The surface covered by this antibody Fv is a run of helix, flanked by loops and a strand, on the ribosomal processing cysteine protease Prp from a Clostridiales bacterium. All structures and outcomes described here are computed, and none is measured.

Target sequence: MTKIVFRKKGEDFVRIESQGHTGYAENGEDIVCAALSALMQGAALGILRVVGVKAEYRVNEEKGSFVLGIPSDLGEEQRHDCNVILKTLYLSVSDIQKGYSEYIEVEVK

Starting design: VH: QVQLVQSGAEVKKPGASVKVSCKASGYISLLTTINWVRQAPGQGLEWIGVILFHSGATWLDQKFKDRVTITVDKSTSTAYMELSSLRSEDTAVYYCARGNIFFGRLDYWGQGTLVTVSS VL: EIVLTQSPATLSLSPGERATLSCRASESRINGVPILVNWFQQKPGQPPKLLIHATYNLASGVPSRFSGSGSGTDFTLTISSLEPEDFAVYFCQQSWGHISTFGGGTKVEIK

A model of the two together, with the target as the first chain:
């Protein structure tokens, strides 16, 4: 089971934390885990390279651990752009979760 | 724990080929890459190429494109790098390193394989 | 193709001193996308070890005396107070379109 937590400050997402593997299939064949990882890594690319903010980014692939945290000192434009990416991630992960609910848990805090 | 265990040291003559193996144990995903990097004695790191473990897709440095073949055997979780037409300047320690297709983060490295090319 | 140039080639310092290692990229962007840099430490007879990824982020188990910074073409690895085990060679690295490049390295040596 992969447990994914989105954290908000006001209307904005400011952090995503993910822990654990989906357990849908064996490592190297788990298409659900690969889909989540691609979305989460894609969001990290968008925030770190495209928007270009100094975000907290940690990965431990062995534990299925991922952290992406948005800096508190962003200007309005950068905060908006990061939130477009994180809201898109939230919608995408939530839609996958609906089809694989035994393997994914999503919370907003 | 991820471990990358490489084949033993090799001594080759100029013009020969060498094939180095890299057996991965631990977590390997559909997005895992295996990179090959070499280091000549007293020199820096030189990236050779990379293979996406699941698909077998490869990307090679232009310097090596005509002499290097990188493959994977998924059934044994082993990547291979073959360097042909060896020259004395190919004498180096050859490393494999795990990465991810998105960031090229090389977080685990094999122990290295010394290839010596002597005339 | 991105070239990474590290300076100085050798940095001679004493334990407890601050080390500042430079990595300069030949371009700040590839196809409109800014580059990010990873940092590695290598001790004699050992493979490289990842210290910093995505320019700023410490790898797991790396002491907090290591930090990464920079943007555009200029990137820096800082060791706030050198420990005996920090005397080693340091490499910067970037990847683009799955292609990676390494800098030439900076050797941090005692005195």
């Amino acid at each position: 089971m992969t447990k994914i937590v989105f954290r908000k400050k006001g209307e904005d997402f400011v952090r995503i934390e993910s822990q654990g593997h989906t357990g849908y299939a064996e490592n190297g064949e788990d298409i659900v885990c690969a889909a989540l990882s691609a979305l989460m890594q894609g969001a990290a690319l968008g925030i770190l390279r495209v928007v270009g903010v100094k975000a907290e980014y940690r990965v431990n692939e062995e534990k299925g651990s991922f952290v992406l945290g948005i800096p508190s000192d962003l200007g309005e434009e950068q905060r908006h752009d990061c939130n477009v990416i994180l809201k898109t991630l939230y919608l995408s992960v939530s839609d996958i979760q609906k089809g694989y609910s035994e393997y994914i848990e999503v919370e907003v805090k | 724990q991820v471990q990358l265990v490489q084949s033993g040291a090799e001594v080759k003559k100029p013009g020969a080929s060498v094939k180095v193996s890299c057996k991965a144990s631990g977590y390997i995903s559909l997005l895992t890459t295996i990179n090959w990097v070499r280091q000549a004695p007293g020199q820096g790191l030189e990236w050779i190429g990379v293979i996406l473990f699941h698909s077998g897709a490869t990307w090679l440095d232009q310097k090596f494109k005509d002499r290097v073949t990188i493959t994977v055997d998924k059934s044994t979780s082993t990547a291979y790098m073959e360097l042909s037409s060896l020259r004395s300047e190919d004498t180096a320690v050859y490393y494999c390193a795990r990465g991810n297709i998105f960031f090229g983060r090389l977080d685990y490295w094999g122990q290295g394989t010394l290839v010596t090319v002597s005339s | 193709e991105i070239v990474l140039t590290q300076s100085p080639a050798t940095l001679s310092l004493s334990p407890g001193e601050r080390a500042t290692l430079s990595c300069r990229a030949s371009e700040s962007r590839i196809n409109g996308v800014p580059i990010l840099v990873n940092w590695f430490q290598q001790k004699p007879g050992q493979p490289p070890k990842l210290l910093i990824h995505a320019t700023y982020n410490l790898a797991s188990g790396v002491p907090s005396r290591f930090s990464g910074s920079g943007s555009g073409t200029d990137f820096t690895l800082t060791i706030s107070s050198l420990e005996p085990e920090d005397f080693a060679v340091y490499f910067c690295q970037q990847s683009w379109g799955h292609i990676s490049t390494f800098g030439g390295g900076t050797k941090v040596e005692i005195k």

Numbering is sequential along each chain and follows no antibody scheme. Binder residues are labelled heavy-chain or light-chain, and unlabelled residues belong to the target.

Initially, heavy-chain CDR-H1 lies along Gly28, Ala34 and Ser37, while CDR-H3 presses two phenylalanines against the surface from Ala38 to Leu48 and offers polar partners to Glu61 and Glu62. Light-chain CDR-L1 gathers around Arg49, and CDR-L2 meets Lys54 and Tyr57. Each variant is made from, and compared with, the best design so far, called the incumbent.

## Variant 1

With heavy-chain p.Leu31Phe and light-chain p.Ser95Tyr, predicted affinity increases. In CDR-H1, the leucine rests on Ser37, whereas the phenylalanine covers Ala34 and Ala38. Small alanine side chains leave room for a ring to lie against a helix, which may explain the gain. Light-chain position 95, in CDR-L3, only grazes Arg49 before and after, but its contribution cannot be separated. Both substitutions enter the incumbent.

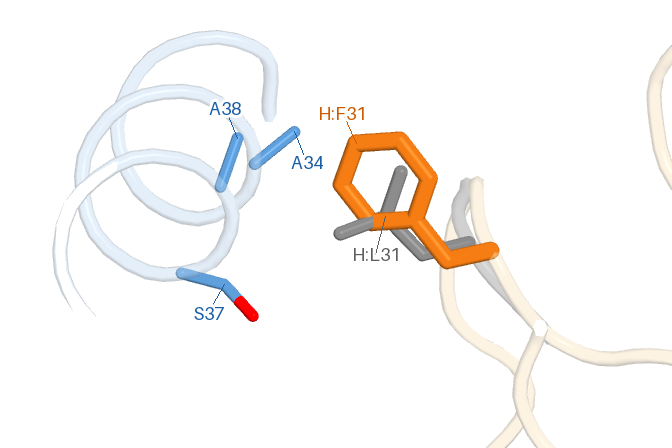
Heavy-chain p.Leu31Phe beside Ala34, Ser37 and Ala38, with the old side chain gray, the new one orange and target residues blue. Here and below, any dashes link polar atoms that lie close in one sampled model; the discussion ignores those that don't recur across predictions.

## Variant 2

Combining heavy-chain p.Phe31Ile with light-chain p.Leu36Ser gives a poorer predicted binder. The branched isoleucine leaves the two alanines for Gln41, and the serine in CDR-L1 replaces packing against Arg49 with a hydrogen bond. New contacts appear at Arg49, Ala55 and Tyr57, but heavy-chain Arg98 loses its salt bridge to Glu62 and heavy-chain Ile28 its backbone hydrogen bond to Gly28. The added contacts apparently fail to repay the losses, and the incumbent stays.

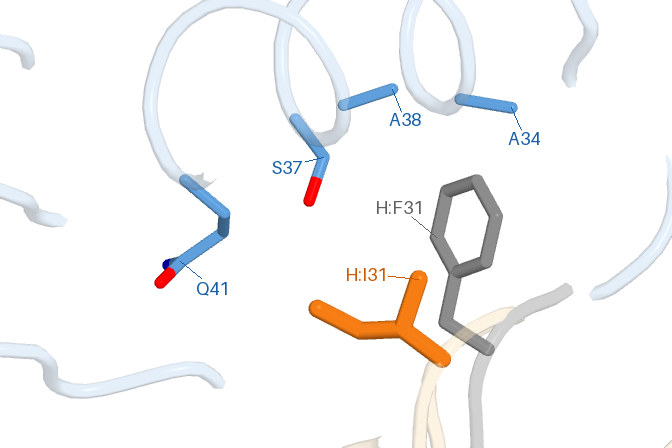
Heavy-chain p.Phe31Ile with Ala34, Ser37, Ala38 and Gln41.

## Variant 3

Heavy-chain p.Arg105Lys and light-chain p.Tyr56Lys are together strongly disfavored by the calculation. In the incumbent, the CDR-H3 arginine lies against Val59 and pairs with Glu61, while the CDR-L2 tyrosine rests on Lys54. The variant cannot be placed reliably on the target, so its contacts are unknown. Putting a lysine beside Lys54 could replace packing with repulsion, but this is conjecture. Neither substitution is kept.

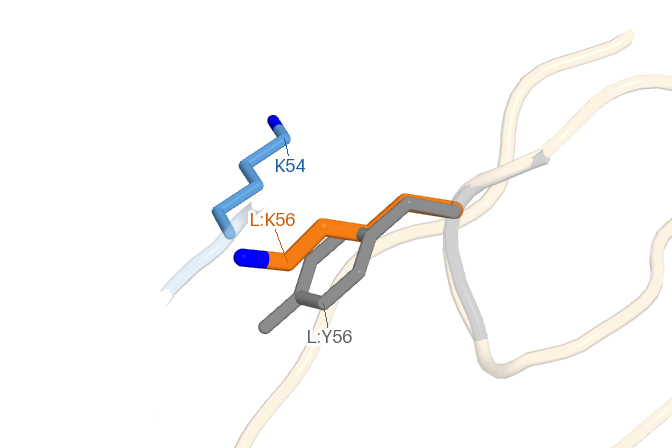
Light-chain p.Tyr56Lys near Lys54, with the variant laid onto the incumbent's pose.

## Variant 4

The heavy-chain pair p.Phe31Gly/p.Asn100Tyr is predicted to be harmful. Glycine has no side chain to cover the alanines and makes no lasting contact. In CDR-H3, the asparagine's hydrogen bond to Glu61 disappears, and the tyrosine instead bonds to Ser37 and leans on Gln41 and Glu61. Heavy-chain Phe102 also leaves Ala38. Uncovering the helix and losing a polar partner are both plausible costs, despite new backbone hydrogen bonds from CDR-H1. The incumbent is unchanged.

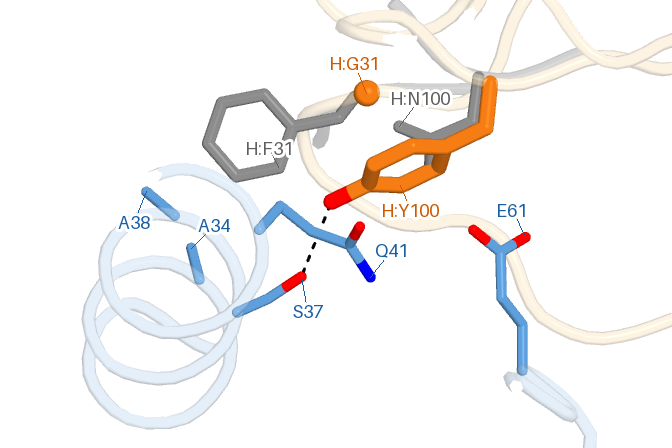
Heavy-chain p.Phe31Gly/p.Asn100Tyr among Ala34, Ser37, Ala38, Gln41 and Glu61.

## Variant 5

Light-chain p.Pro34Lys increases predicted affinity by a large margin. The CDR-L1 proline already hydrogen-bonds to Arg49 through its backbone. Lysine retains that interaction, adds a backbone-to-backbone bond and packing with Arg49, and bonds to the backbone of Gly52 just beyond the helix.

Unlike proline, lysine has a backbone NH to donate, and its long side chain can reach the carbonyls typically exposed where a helix ends. Such bonding probably outweighs the cost of bringing a positive charge near arginine. This substitution stands alone, so it earns the credit, and it joins the incumbent.

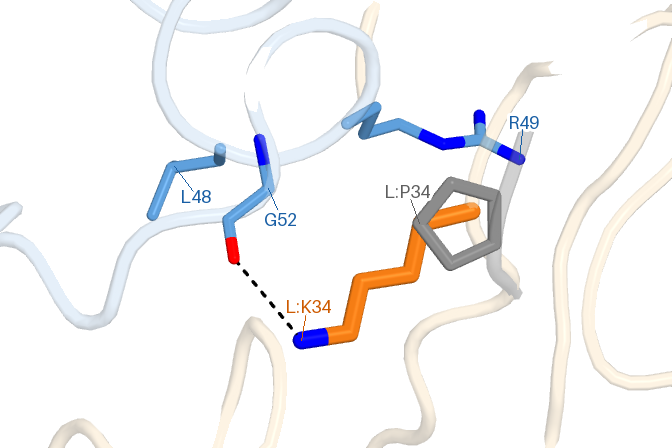
Light-chain p.Pro34Lys with Leu48, Arg49 and Gly52.

## Variant 6

Heavy-chain p.Tyr108Lys with light-chain p.Tyr95Gln leaves predicted affinity essentially unchanged. The CDR-H3 position only brushes Glu62, and lysine forms no salt bridge there. The CDR-L3 position remains at the fringe of Arg49. Neither ring seems essential in this setting, and the incumbent is retained.

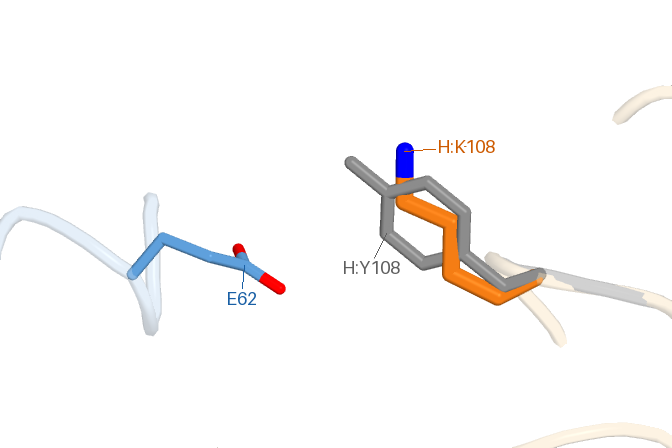
Heavy-chain p.Tyr108Lys near Glu62.

## Variant 7

Together, heavy-chain p.Phe31Leu and light-chain p.Asn57Gln are predicted to be harmless, though not helpful. The restored leucine returns from the alanines to Ser37, and neighboring heavy-chain Leu30 picks up Ile31. In CDR-L2, glutamine preserves the asparagine's packing on Tyr57 and hydrogen bond to its backbone, so either amide appears to serve. The result cautions against crediting phenylalanine alone for variant 1. The incumbent stands.

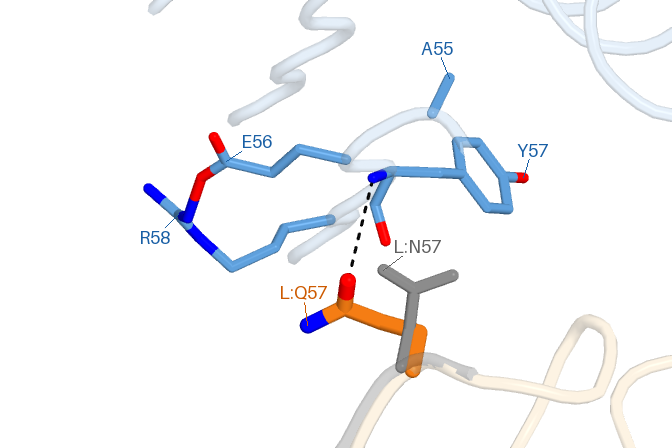
Light-chain p.Asn57Gln alongside Ala55, Glu56, Tyr57 and Arg58.

## Variant 8

The calculation favors heavy-chain p.Arg105Ile combined with light-chain p.Trp96Leu. In the current incumbent, the arginine no longer pairs with Glu61 and merely skims Val59; isoleucine is similarly marginal at Tyr57. In CDR-L3, leucine gives up most of the tryptophan's contact with Arg49.

These direct contacts do not explain the gain. Elsewhere, light-chain Ala54 leaves Tyr57, but two hydrogen bonds to Arg49 appear: light-chain Arg29 reaches its backbone, and light-chain Tyr95 bonds through its own backbone. Smaller side chains may let the loops settle around Arg49. Both substitutions are carried forward.

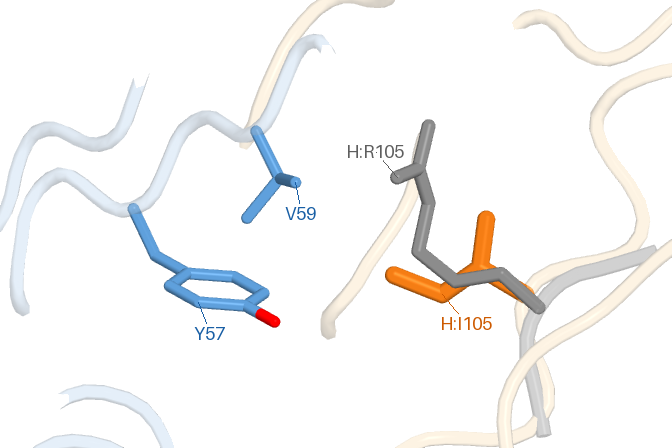
Heavy-chain p.Arg105Ile near Tyr57 and Val59.

## Variant 9

Predicted affinity decreases sharply with heavy-chain p.Asn100Tyr and light-chain p.Leu36Gln. The tyrosine touches Glu61 without the asparagine's hydrogen bond, while glutamine contacts Arg49 as leucine does, but with a more polar side chain. Heavy-chain Ser29 gains a bond to Glu61, yet the backbone bond to Gly28 is lost.

Both variants carrying this tyrosine fare badly, as do both with a polar residue at light-chain position 36. That suggests preferences for asparagine and leucine, although neither is isolated. The incumbent remains.

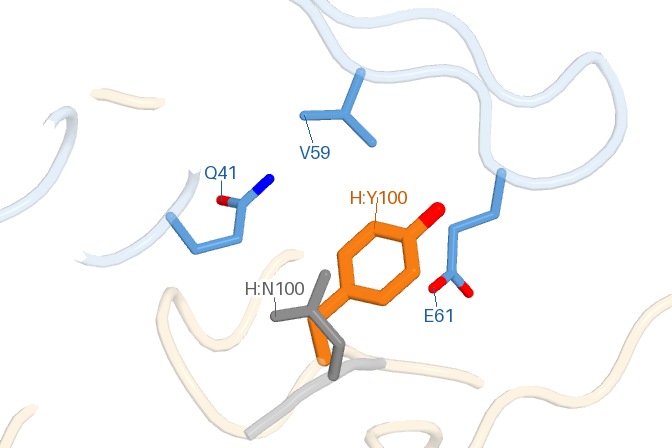
Heavy-chain p.Asn100Tyr with Gln41, Val59 and Glu61.

## Variant 10

The calculation is indifferent to heavy-chain p.Ala57Lys with light-chain p.Val33Ile. The CDR-H2 position has no persistent target contact with either side chain. In CDR-L1, isoleucine lies against Arg49 just as valine does, conserving a branched hydrophobic contact. Neither is adopted.

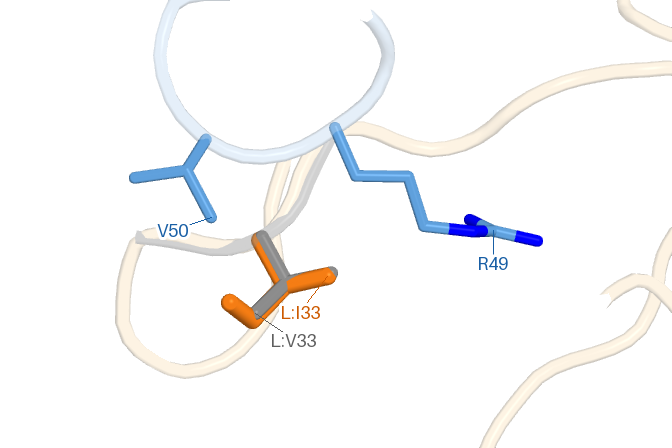
Light-chain p.Val33Ile beside Arg49 and Val50.

## Variant 11

Heavy-chain p.Phe102Leu/p.Phe103Ile makes a poorer predicted binder. The leucine maintains contact with Ala38 and Gln41. The isoleucine, however, reaches only Gln41, abandoning the patch of Ala44, Leu45, Leu48 and Tyr57 spanned by the ring. Losing this hydrophobic cover is the likeliest cause, though the substitutions are not separated. Around Glu61, a new salt bridge from heavy-chain Arg98 comes with the approach of like-charged heavy-chain Asp107. The incumbent keeps both phenylalanines.

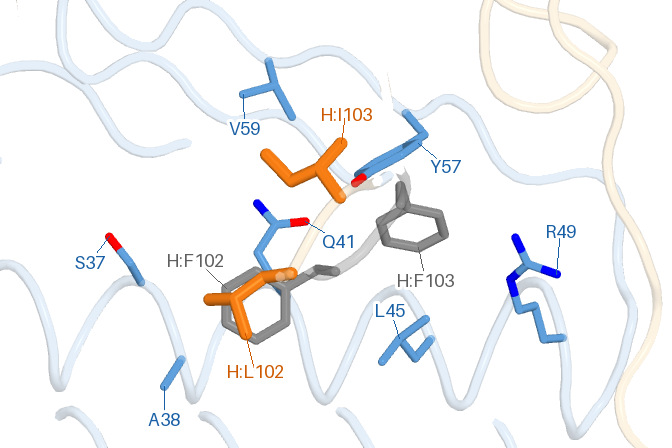
Heavy-chain p.Phe102Leu/p.Phe103Ile with target residues including Ala38, Gln41, Leu45 and Tyr57.

## Variant 12

On its own, light-chain p.Val33Ile is predicted to be harmless. Packing against Arg49 persists, and the extra carbon finds no new partner. Heavy-chain Phe31 slips off Ala38 without evident cost. With no gain, valine stays.

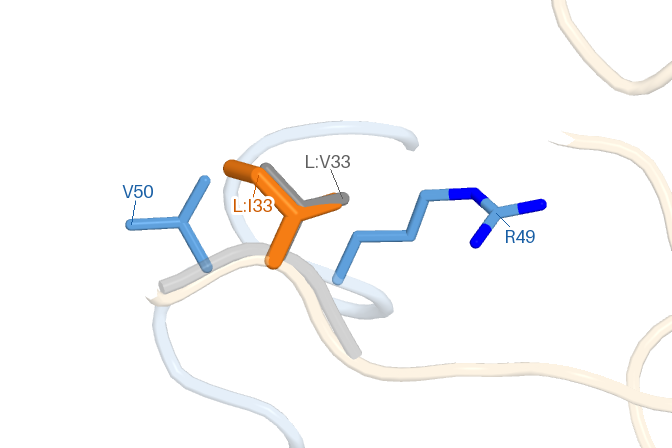
The single substitution light-chain p.Val33Ile near Arg49 and Val50.

## Variant 13

For heavy-chain p.Ser55Ala and light-chain p.Gly97Asn, predicted affinity holds about level. These CDR-H2 and CDR-L3 positions have no stable contact before or after. Heavy-chain CDR-H1 loses its backbone bond to Gly28 and packing on Ala34 and Ala38, so those losses alone need not explain a decline in other variants. The incumbent carries on.

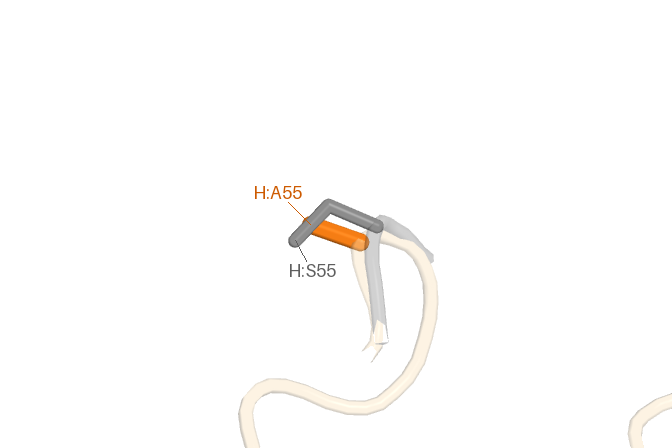
Heavy-chain p.Ser55Ala, with no target residue close enough to be drawn.

## Variant 14

Heavy-chain p.Leu30Met/p.Thr32Leu is neither a better nor a poorer predicted binder. Methionine, another flexible hydrophobic residue, takes over the leucine's contacts with Gly28 and Ala34. The threonine's faint contact with Glu61 vanishes, apparently with little consequence. These CDR-H1 substitutions are set aside.

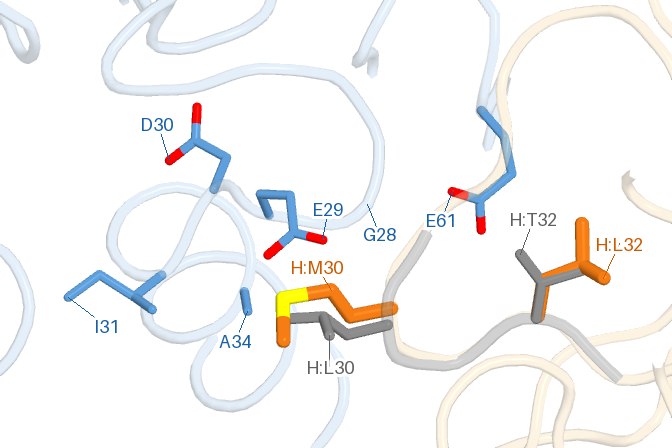
Heavy-chain p.Leu30Met/p.Thr32Leu with target residues including Gly28, Ala34 and Glu61.

## Variant 15

Heavy-chain p.His54Lys has no appreciable effect on predicted affinity. The CDR-H2 histidine hardly reaches Gly28, whereas lysine lies against it and forms a salt bridge with Glu29. Heavy-chain Phe31 again loses Ala38. A charge pair at an interface edge competes with water, which may explain the lack of benefit. The incumbent is not replaced.

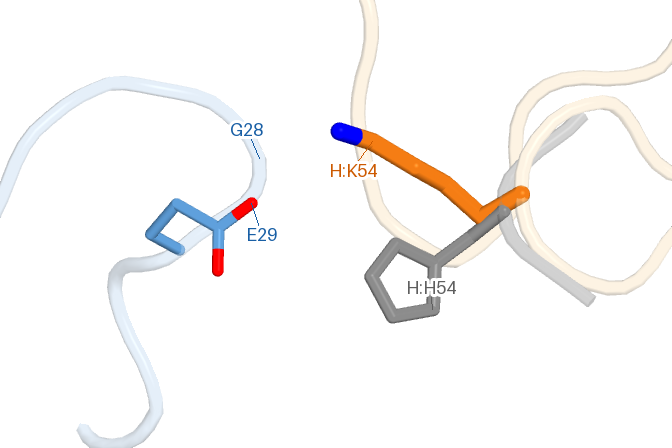
Heavy-chain p.His54Lys beside Gly28 and Glu29.

## What the target asks of a binder

The best design is variant 8, carrying heavy-chain p.Leu31Phe/p.Arg105Ile and light-chain p.Pro34Lys/p.Ser95Tyr/p.Trp96Leu. It is a far better predicted binder than the starting design, and its interface is modelled with confidence.

Final design: VH: QVQLVQSGAEVKKPGASVKVSCKASGYISLFTTINWVRQAPGQGLEWIGVILFHSGATWLDQKFKDRVTITVDKSTSTAYMELSSLRSEDTAVYYCARGNIFFGILDYWGQGTLVTVSS VL: EIVLTQSPATLSLSPGERATLSCRASESRINGVKILVNWFQQKPGQPPKLLIHATYNLASGVPSRFSGSGSGTDFTLTISSLEPEDFAVYFCQQYLGHISTFGGGTKVEIK

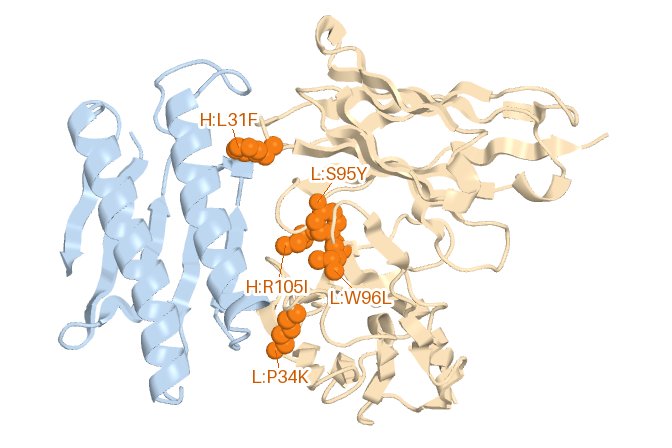
The whole final complex, with the target pale blue, the binder pale orange and side chains that differ from the start as orange spheres.

Most clearly, the predictions favor hydrogen bonding to Arg49 and Gly52 by light-chain Lys34, in place of proline. Around it, they support hydrophobic packing on Arg49 from light-chain Leu36 and from valine or isoleucine at light-chain position 33.

Evidence from paired substitutions favors a broad ring at heavy-chain position 103 over Ala44, Leu45, Leu48 and Tyr57, with heavy-chain Phe102 alongside and phenylalanine or leucine at heavy-chain position 31. It also supports heavy-chain Asn100 facing Glu61, light-chain Tyr56 against Lys54, and an amide at light-chain position 57 for the backbone of Tyr57. Heavy-chain Tyr27 and Arg98 hold the acidic edge at Glu62, but are never varied.

The predictions discourage combinations that shrink the CDR-H3 rings, put tyrosine at heavy-chain position 100 or glycine or isoleucine at heavy-chain position 31, make light-chain position 36 polar, or place lysine at both heavy-chain position 105 and light-chain position 56. Extra charges at the rim bring no predicted advantage.